Interviewer: What chemical problem does this site pose?

Designer: The target, the nitroimidazole reductase NimA from Chitinophaga, presents a helix and neighbouring loops where greasy side chains lie among lysines and arginines. A binder has to cover the former while accommodating the charges. Structures and binding changes alike are computer predictions here, not laboratory measurements.

Interviewer: The target's sequence is MLGNLLPEQIEDILTRHVTGRIGCTDGQQPYIVPVSYAYNGTYLVAHSKPGLKIDIMRKNAAVCFEVDEIDDLVNWRSVLVRGRYQEVTDPREKYYLMKFLVGHLQQYHASELAVLNEMSKGLDIQGEAPPIIRPIVFKITVIEKTGRYEKGMTGHGMAES

The starting design, a helical minibinder of 90 residues, is RRRRRRILRRLRRILRIYQKLSDKYAKSDNIEDYMEFNFNVMLDFIEVTSELDDDDDDDDEEIKEEIEKIREFFSKGLEETEKKLEEEKQ

The two are predicted to dock like this:
Amino acid sequence: MLGNLLPEQIEDILTRHVTGRIGCTDGQQPYIVPVSYAYNGTYLVAHSKPGLKIDIMRKNAAVCFEVDEIDDLVNWRSVLVRGRYQEVTDPREKYYLMKFLVGHLQQYHASELAVLNEMSKGLDIQGEAPPIIRPIVFKITVIEKTGRYEKGMTGHGMAES
Amino acid sequence: RRRRRRILRRLRRILRIYQKLSDKYAKSDNIEDYMEFNFNVMLDFIEVTSELDDDDDDDDEEIKEEIEKIREFFSKGLEETEKKLEEEKQ
């Protein structure tokens, strides 16, 4: 069975995950990358070092975001967010959003945290004060959320045999 | 397990960094440096503990002890940061 997720199912999936994918474009080429995020019921919070996706989103704030759960070929659900990039520059707001993001990430010990490697390596090396890296903190404000699912017979389509 | 020893060593390094540098950054006039110190240490901690997400490692008392010490330092770091932010608000 194929269908649309209910609003509460969309909220649940957005809330339970820590890694999704951002799509952005400067009008010529689409660019899609994974991102660690947290959803607070209203918008998404993420952080990034400077780079291509930040440059693209600063020029064109229209973005999309996707997260999914895939059990097998016929049992999956996927959420798509249309939204806008909004960079956070106020130090106080940046603090509370980072606190929220890090608090969310702490709840998840699974392999879903693989995208954090860039930040952590700066602290490990010499026991001296590491270089201070000030990441870009941003929101994705939500314009639209949609979700799709498939729910079928597990294992081999017993309903057909 | 060799993975367990590597994880414990990394946790001890994180705790050592906190113990050695937390007072230096807490006394800094630059609140953003203190914020970034605390969050960077916590991100390293999360990366290391993500490797523990199997039942094999849950019962290791040495690992549990190091984790709790690091969480206490981070909680104190957040309290200090919030205090500094309130002081700058006036």
């Amino acid at each position: 069975m194929l269908g649309n997720l209910l609003p509460e199912q969309i909220e649940d999936i957005l809330t339970r995950h820590v890694t999704g994918r951002i799509g952005c474009t400067d009008g010529q080429q689409p660019y899609i990358v994974p991102v660690s995020y947290a959803y607070n019921g209203t918008y998404l919070v993420a952080h990034s070092k400077p780079g291509l996706k930040i440059d693209i989103m600063r020029k064109n704030a229209a973005v999309c975001f996707e997260v999914d759960e895939i059990d097998d070929l016929v049992n999956w659900r996927s959420v798509l967010v249309r939204g806008r990039y909004q960079e956070v520059t106020d130090p106080r707001e940046k603090y509370y959003l980072m606190k929220f993001l890090v608090g969310h990430l702490q709840q998840y010990h699974a392999s879903e945290l693989a995208v954090l490697n860039e930040m952590s390596k700066g602290l490990d090396i010499q026991g001296e004060a590491p270089p201070i890296i000030r990441p870009i903190v941003f929101k994705i404000t939500v314009i639209e959320k949609t979700g799709r699912y498939e729910k079928g017979m597990t294992g081999h389509g017993m309903a057909e045999s | 397990r060799r993975r367990r020893r590597r994880i414990l060593r990394r946790l001890r390094r994180i705790l050592r960094i906190y113990q050695k540098l937390s007072d230096k950054y807490a006394k800094s006039d630059n609140i953003e440096d203190y914020m970034e110190f605390n969050f960077n240490v916590m991100l390293d901690f999360i990366e290391v503990t993500s490797e523990l997400d199997d039942d094999d490692d849950d019962d290791d008392e040495e690992i549990k002890e190091e984790i709790e010490k690091i969480r206490e330092f981070f909680s104190k770091g957040l309290e200090e940061t919030e205090k500094k932010l309130e002081e700058e608000k006036q």

What does the first step, Arg4Leu, do?

Designer: It is predicted to improve binding and becomes the running best. Neither side chain at this position in the binder's first helix keeps contact with the target. Elsewhere, binder Asn40 gains a hydrogen bond to the backbone of target Ile133, and binder Ser50 meets target Ala110. Any effect is presumably indirect.

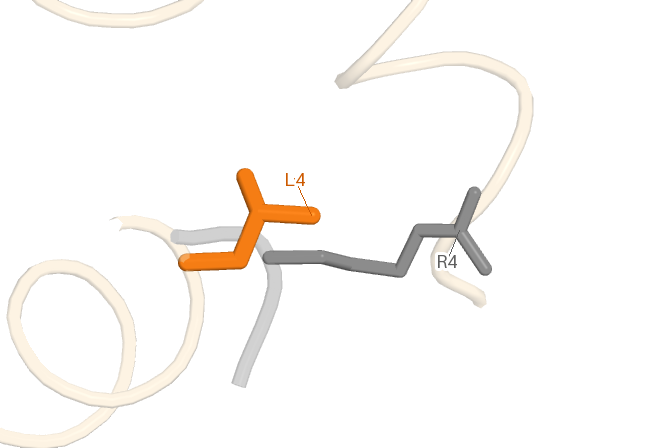
Arg4Leu, with no target residue near enough to draw; close-ups show the old side chain gray, the new one orange and target residues blue. The close-ups each come from a single predicted structure, whose polar contacts are dashed; some don't hold up in repeat predictions, and the text doesn't count them.

Interviewer: And Glu47Arg, in the second helix?

Designer: Computed binding is essentially unchanged, so it is not kept. The glutamate rests against target Asn117, whereas the arginine touches Leu116 and Glu118 and hydrogen-bonds to the Leu116 backbone. Binder Glu32 and Glu36 lose their salt bridges to target Lys94, which may offset that gain.

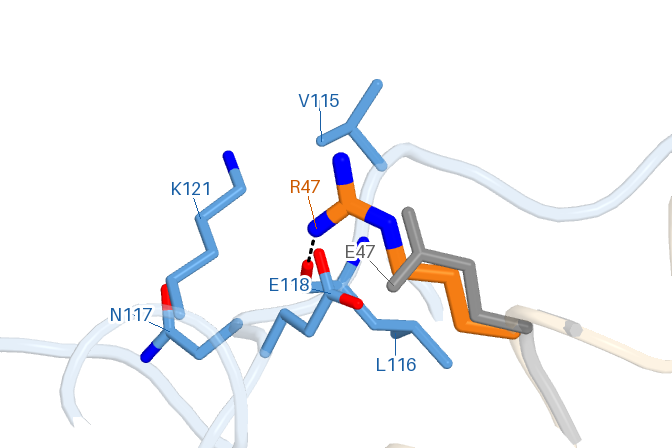
Glu47Arg beside target Leu116, Asn117 and Glu118.

Interviewer: What about Met42Ser together with Leu85Trp?

Designer: Predicted affinity falls sharply, and the pair is dropped. In the running best, binder Met42 grazes target Val102 and Gln106, while Leu85, in the third helix, lies against target Arg92 and Tyr95. The variant cannot be placed reliably. Lost nonpolar surface at 42 or crowding at 85 could be responsible.

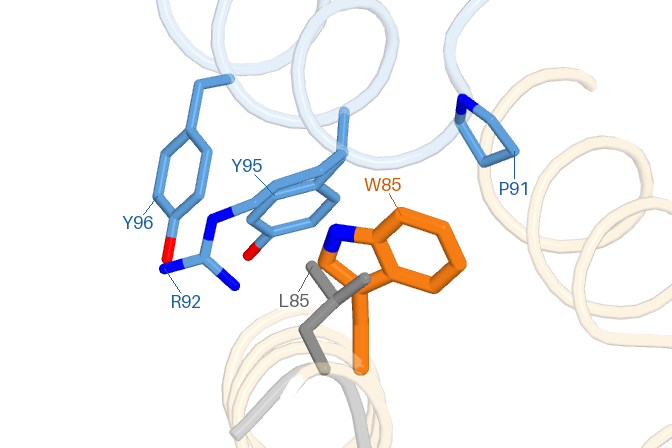
Leu85Trp laid onto the earlier design's pose, near target Arg92 and Tyr95.

Interviewer: How do Tyr25Phe and Glu47Asn fare together?

Designer: They come out level in the prediction, leaving the running best in place. Losing its hydroxyl, the first-helix ring goes from brushing target Pro130 to packing against Ile132. Binder Asn47 keeps the contact with target Asn117, adds Leu116 and hydrogen-bonds to Ser120, but binder Glu36 loses its pairing with target Lys94.

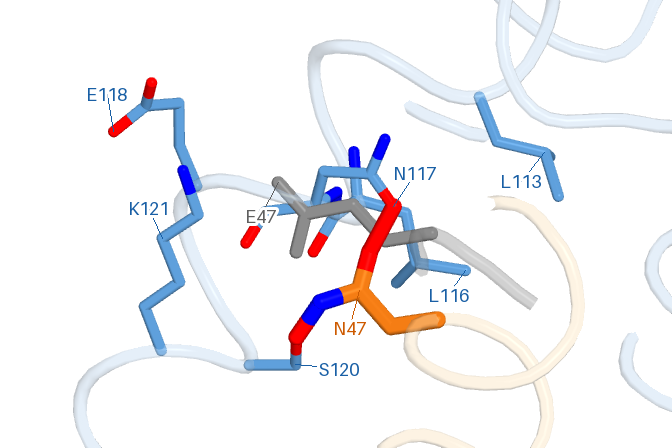
Glu47Asn with target Leu116, Asn117 and Ser120.

Interviewer: What happens with Ile46Lys?

Designer: It is far inferior by the score and is discarded. The binder's isoleucine, on the second helix, nestles against target Gln106 and Leu116; with lysine, no trustworthy binding arrangement emerges. Putting a charge into a largely nonpolar contact probably costs too much in lost hydration.

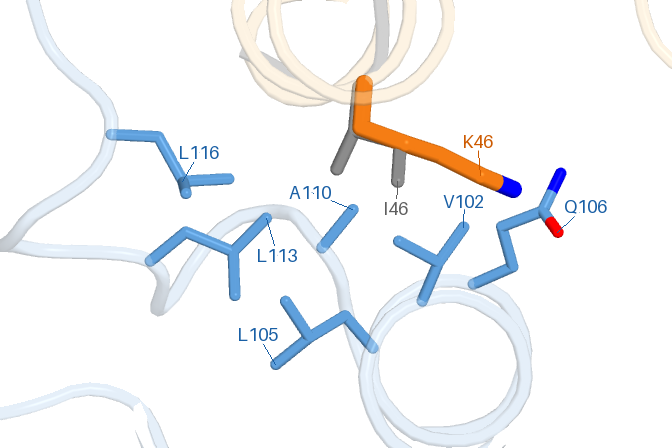
Ile46Lys superimposed on the earlier design's pose, near target Gln106 and Leu116.

Interviewer: And Leu43Phe with Asp44Ala, on that same helix?

Designer: Computed binding goes down steeply, so neither is retained. Binder Leu43 touches target His47, and phenylalanine extends this to Met98, Val102, Leu105 and Glu112. Binder Asp44 hydrogen-bonds to target Ser120, but alanine cannot, and only skims Glu112, Leu113 and Leu116. Binder Asn40 also loses its bond to target Ile133. The missing polar contacts may matter, though this step cannot separate the substitutions.

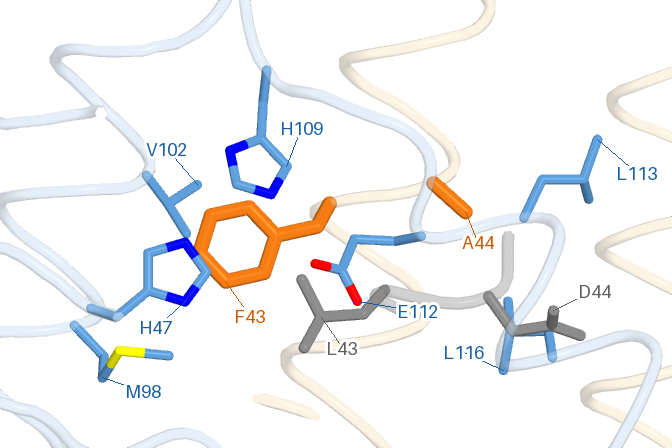
Leu43Phe and Asp44Ala among target His47, Met98, Val102, Glu112 and Leu116.

Interviewer: What of Glu36Gln plus Glu47Asp?

Designer: Predicted affinity holds steady, and the running best stands. At binder position 36, on the second helix, the neutral amide gives up the salt bridge to target Lys94 and lies against Ile132, Arg134 and Pro135. The shorter Asp47 only just reaches target Asn117.

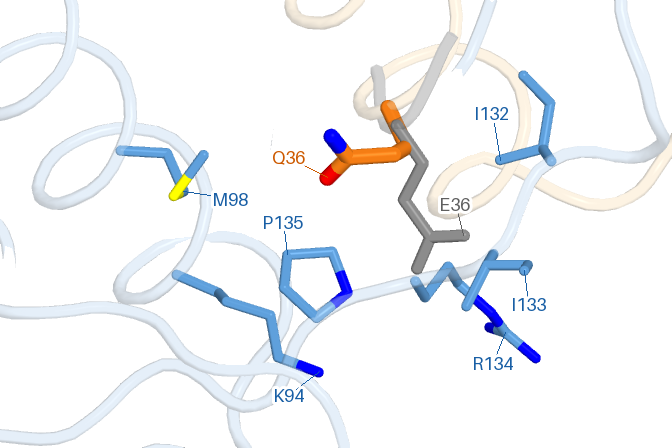
Glu36Gln with target Lys94, Ile132, Arg134 and Pro135.

Interviewer: How does Glu32Ile do?

Designer: It comes out far behind in the prediction and is set aside. The binder's glutamate, early in the second helix, touches target Pro91 and pairs with Lys94; isoleucine keeps only the proline contact. Binder Leu78 also leaves target Tyr95. A branched, greasy residue may suit this charged edge poorly, but the contacts do not establish why the drop is so large.

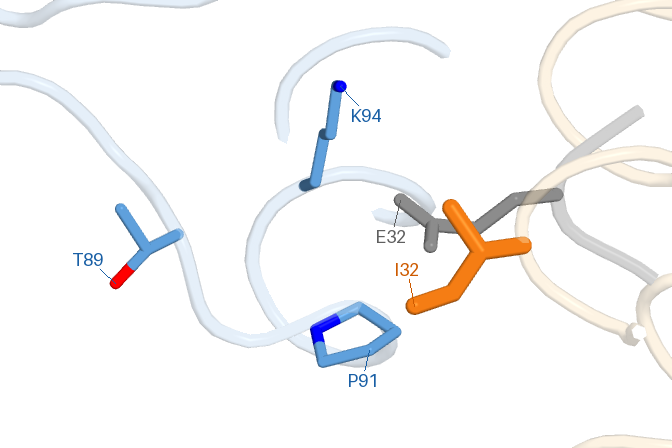
Glu32Ile next to target Pro91 and Lys94.

Interviewer: And Glu82Asp, in the third helix?

Designer: It is predicted to impair binding and is not adopted. Both acids touch and hydrogen-bond to target Tyr95 and form a salt bridge with Lys99. However, binder Glu86 loses its bridge to target Arg92, and binder Met35 parts from target Lys94. Keeping the same partners with a shorter side chain may pull the helices slightly out of position.

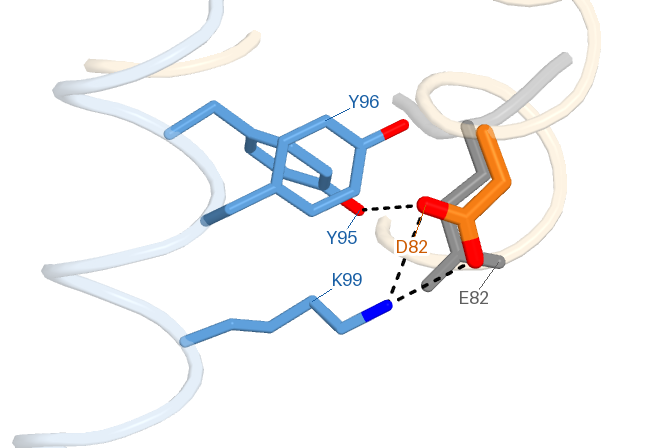
Glu82Asp with target Tyr95, Tyr96 and Lys99.

Interviewer: What does Ser50Gln change?

Designer: Computed binding hardly moves, so serine stays. At this end of the binder's second helix, serine touches target Ala110, and the longer glutamine reaches Leu113 instead. It looks like an even trade.

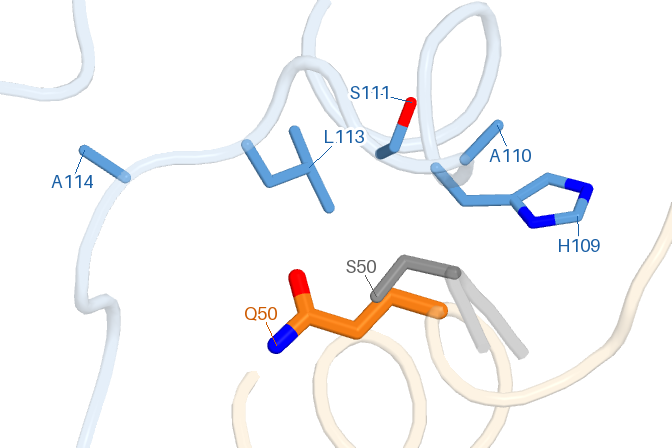
Ser50Gln near target Ala110 and Leu113.

Interviewer: And Glu36Gln by itself?

Designer: It ties with the running best by the score and is not carried forward. The salt bridge to target Lys94 gives way to packing against Ile132 and Ile133, while binder Asn40 loses its hydrogen bond to the latter. That bridge seems replaceable.

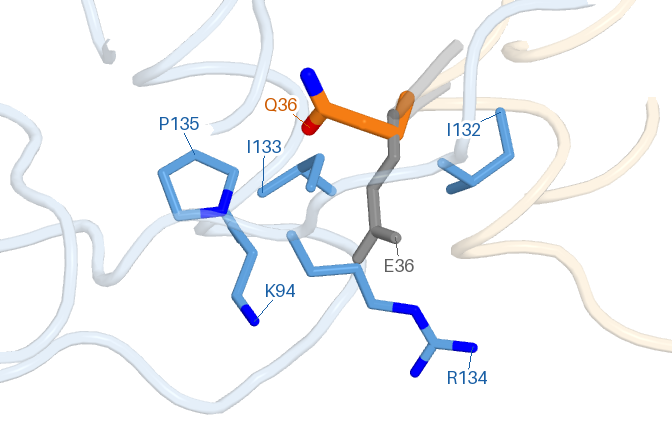
Glu36Gln with target Lys94, Ile132 and Ile133.

Interviewer: What about Leu85Glu?

Designer: Predicted affinity plunges, and leucine stays. The binder's leucine covers target Arg92 and Tyr95, and without it the complex has no dependable predicted geometry. An acid might pair with arginine, but this spot appears to need a fitting hydrocarbon against the tyrosine ring and the arginine's stalk.

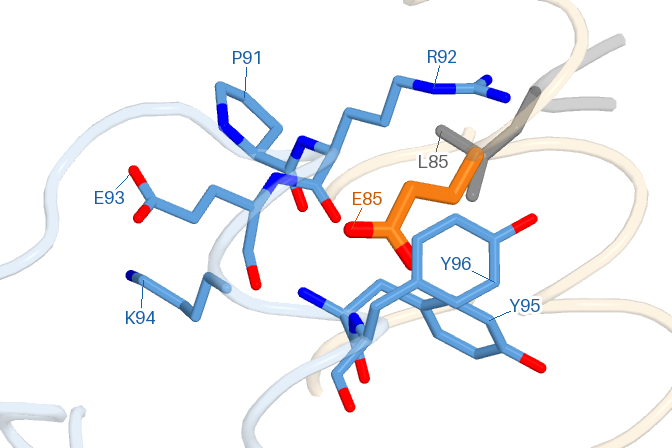
Leu85Glu overlaid on the earlier design's pose, beside target Arg92 and Tyr95.

Interviewer: And Glu36Asp?

Designer: Computed binding goes up, making this the running best, with Leu4 retained. The glutamate pairs with target Lys94, whereas aspartate bridges both Lys94 and Arg134 and touches Pro135. Binder Met42 also settles against target Val102. The shorter side chain seems to hold its charge better between the basic residues.

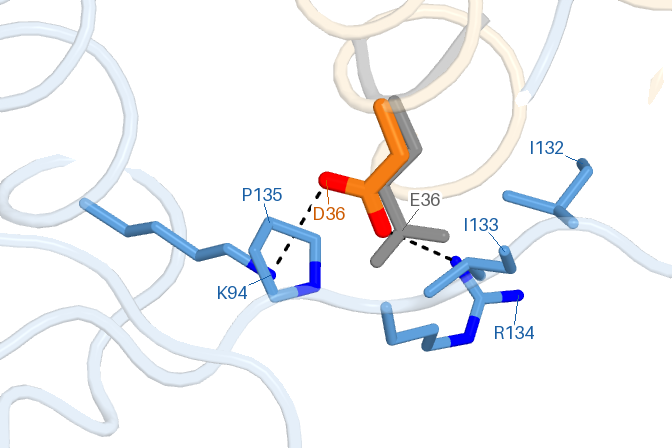
Glu36Asp with target Lys94, Arg134 and Pro135.

Interviewer: How do Glu32Lys and Glu47Gln fare as a pair?

Designer: They leave predicted affinity about where it is and are not kept. Binder Lys32 still touches target Pro91 but has no bridge to Lys94. Gln47 turns a glancing contact with target Leu116 into packing and a hydrogen bond to its backbone. Unless that compensates, the bridge at 32 is dispensable, suggesting that isoleucine's trouble there is its shape or greasiness.

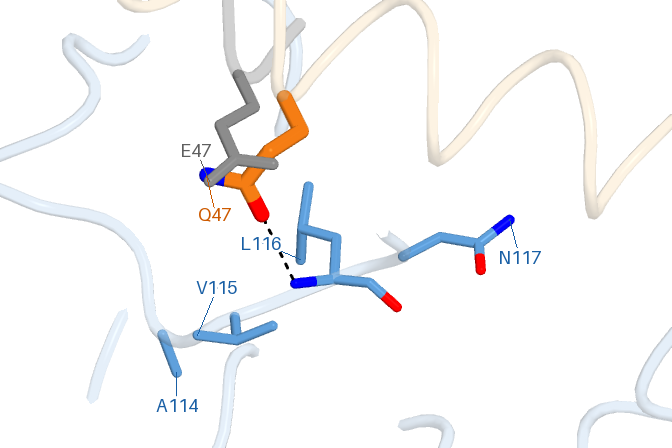
Glu47Gln beside target Leu116 and Asn117.

Interviewer: What about Met35Ile with Leu43Phe?

Designer: The pair comes out ahead in the prediction and becomes the running best. Binder position 35, on the second helix, keeps target Tyr95 and swaps Lys94 for Pro91. Binder Leu43 only brushes its neighbours, whereas phenylalanine packs against target His47, Met98, Met119 and Pro135, plausibly filling a hollow. The binder shifts, and its first helix gains contacts, including Tyr18 with target Lys121 and Ile132. Neither substitution can take sole credit, but Phe43 is evidently tolerated here, where Asp44 remains.

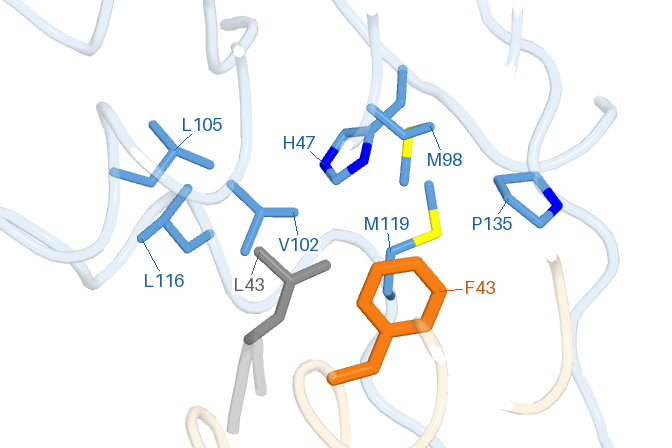
Leu43Phe among target His47, Met98, Met119 and Pro135.

Interviewer: Which design is best overall?

Designer: That one, carrying Arg4Leu, Met35Ile, Glu36Asp and Leu43Phe. It is far superior to the start by the score, and its interface is modelled with confidence. Its sequence is RRRLRRILRRLRRILRIYQKLSDKYAKSDNIEDYIDFNFNVMFDFIEVTSELDDDDDDDDEEIKEEIEKIREFFSKGLEETEKKLEEEKQ

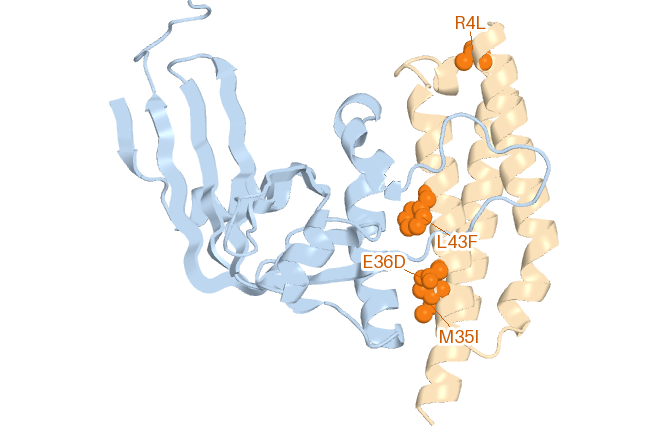
The whole final complex, with the target pale blue, the binder pale orange and side chains that differ from the start as orange spheres.

Interviewer: So what does this target want from a binder?

Designer: The predictions favor a nonpolar core on the binder's second and third helices. Binder Ile35, Phe39, Leu78 and Leu85 surround target Tyr95, Met42 covers target Val102, Phe43 sits by target Met98, and Ile46 meets target Leu116. Of these, only positions 46 and 85 are substituted singly, and both fare very poorly with a charged residue.

Around that core, the predictions favor acids of the right length: a short aspartate at binder position 36 between target Lys94 and Arg134, and a longer glutamate at 82 for target Tyr95 and Lys99. Binder Asp44, which finally pairs with target Lys121, looks worth keeping, though it is never changed alone. Binder positions 47 and 50 accept different polar residues without predicted gain. The things to avoid are charges in the core, isoleucine at 32, shortening Glu82 and, less certainly, combining a small residue at 42 with a bulky one at 85.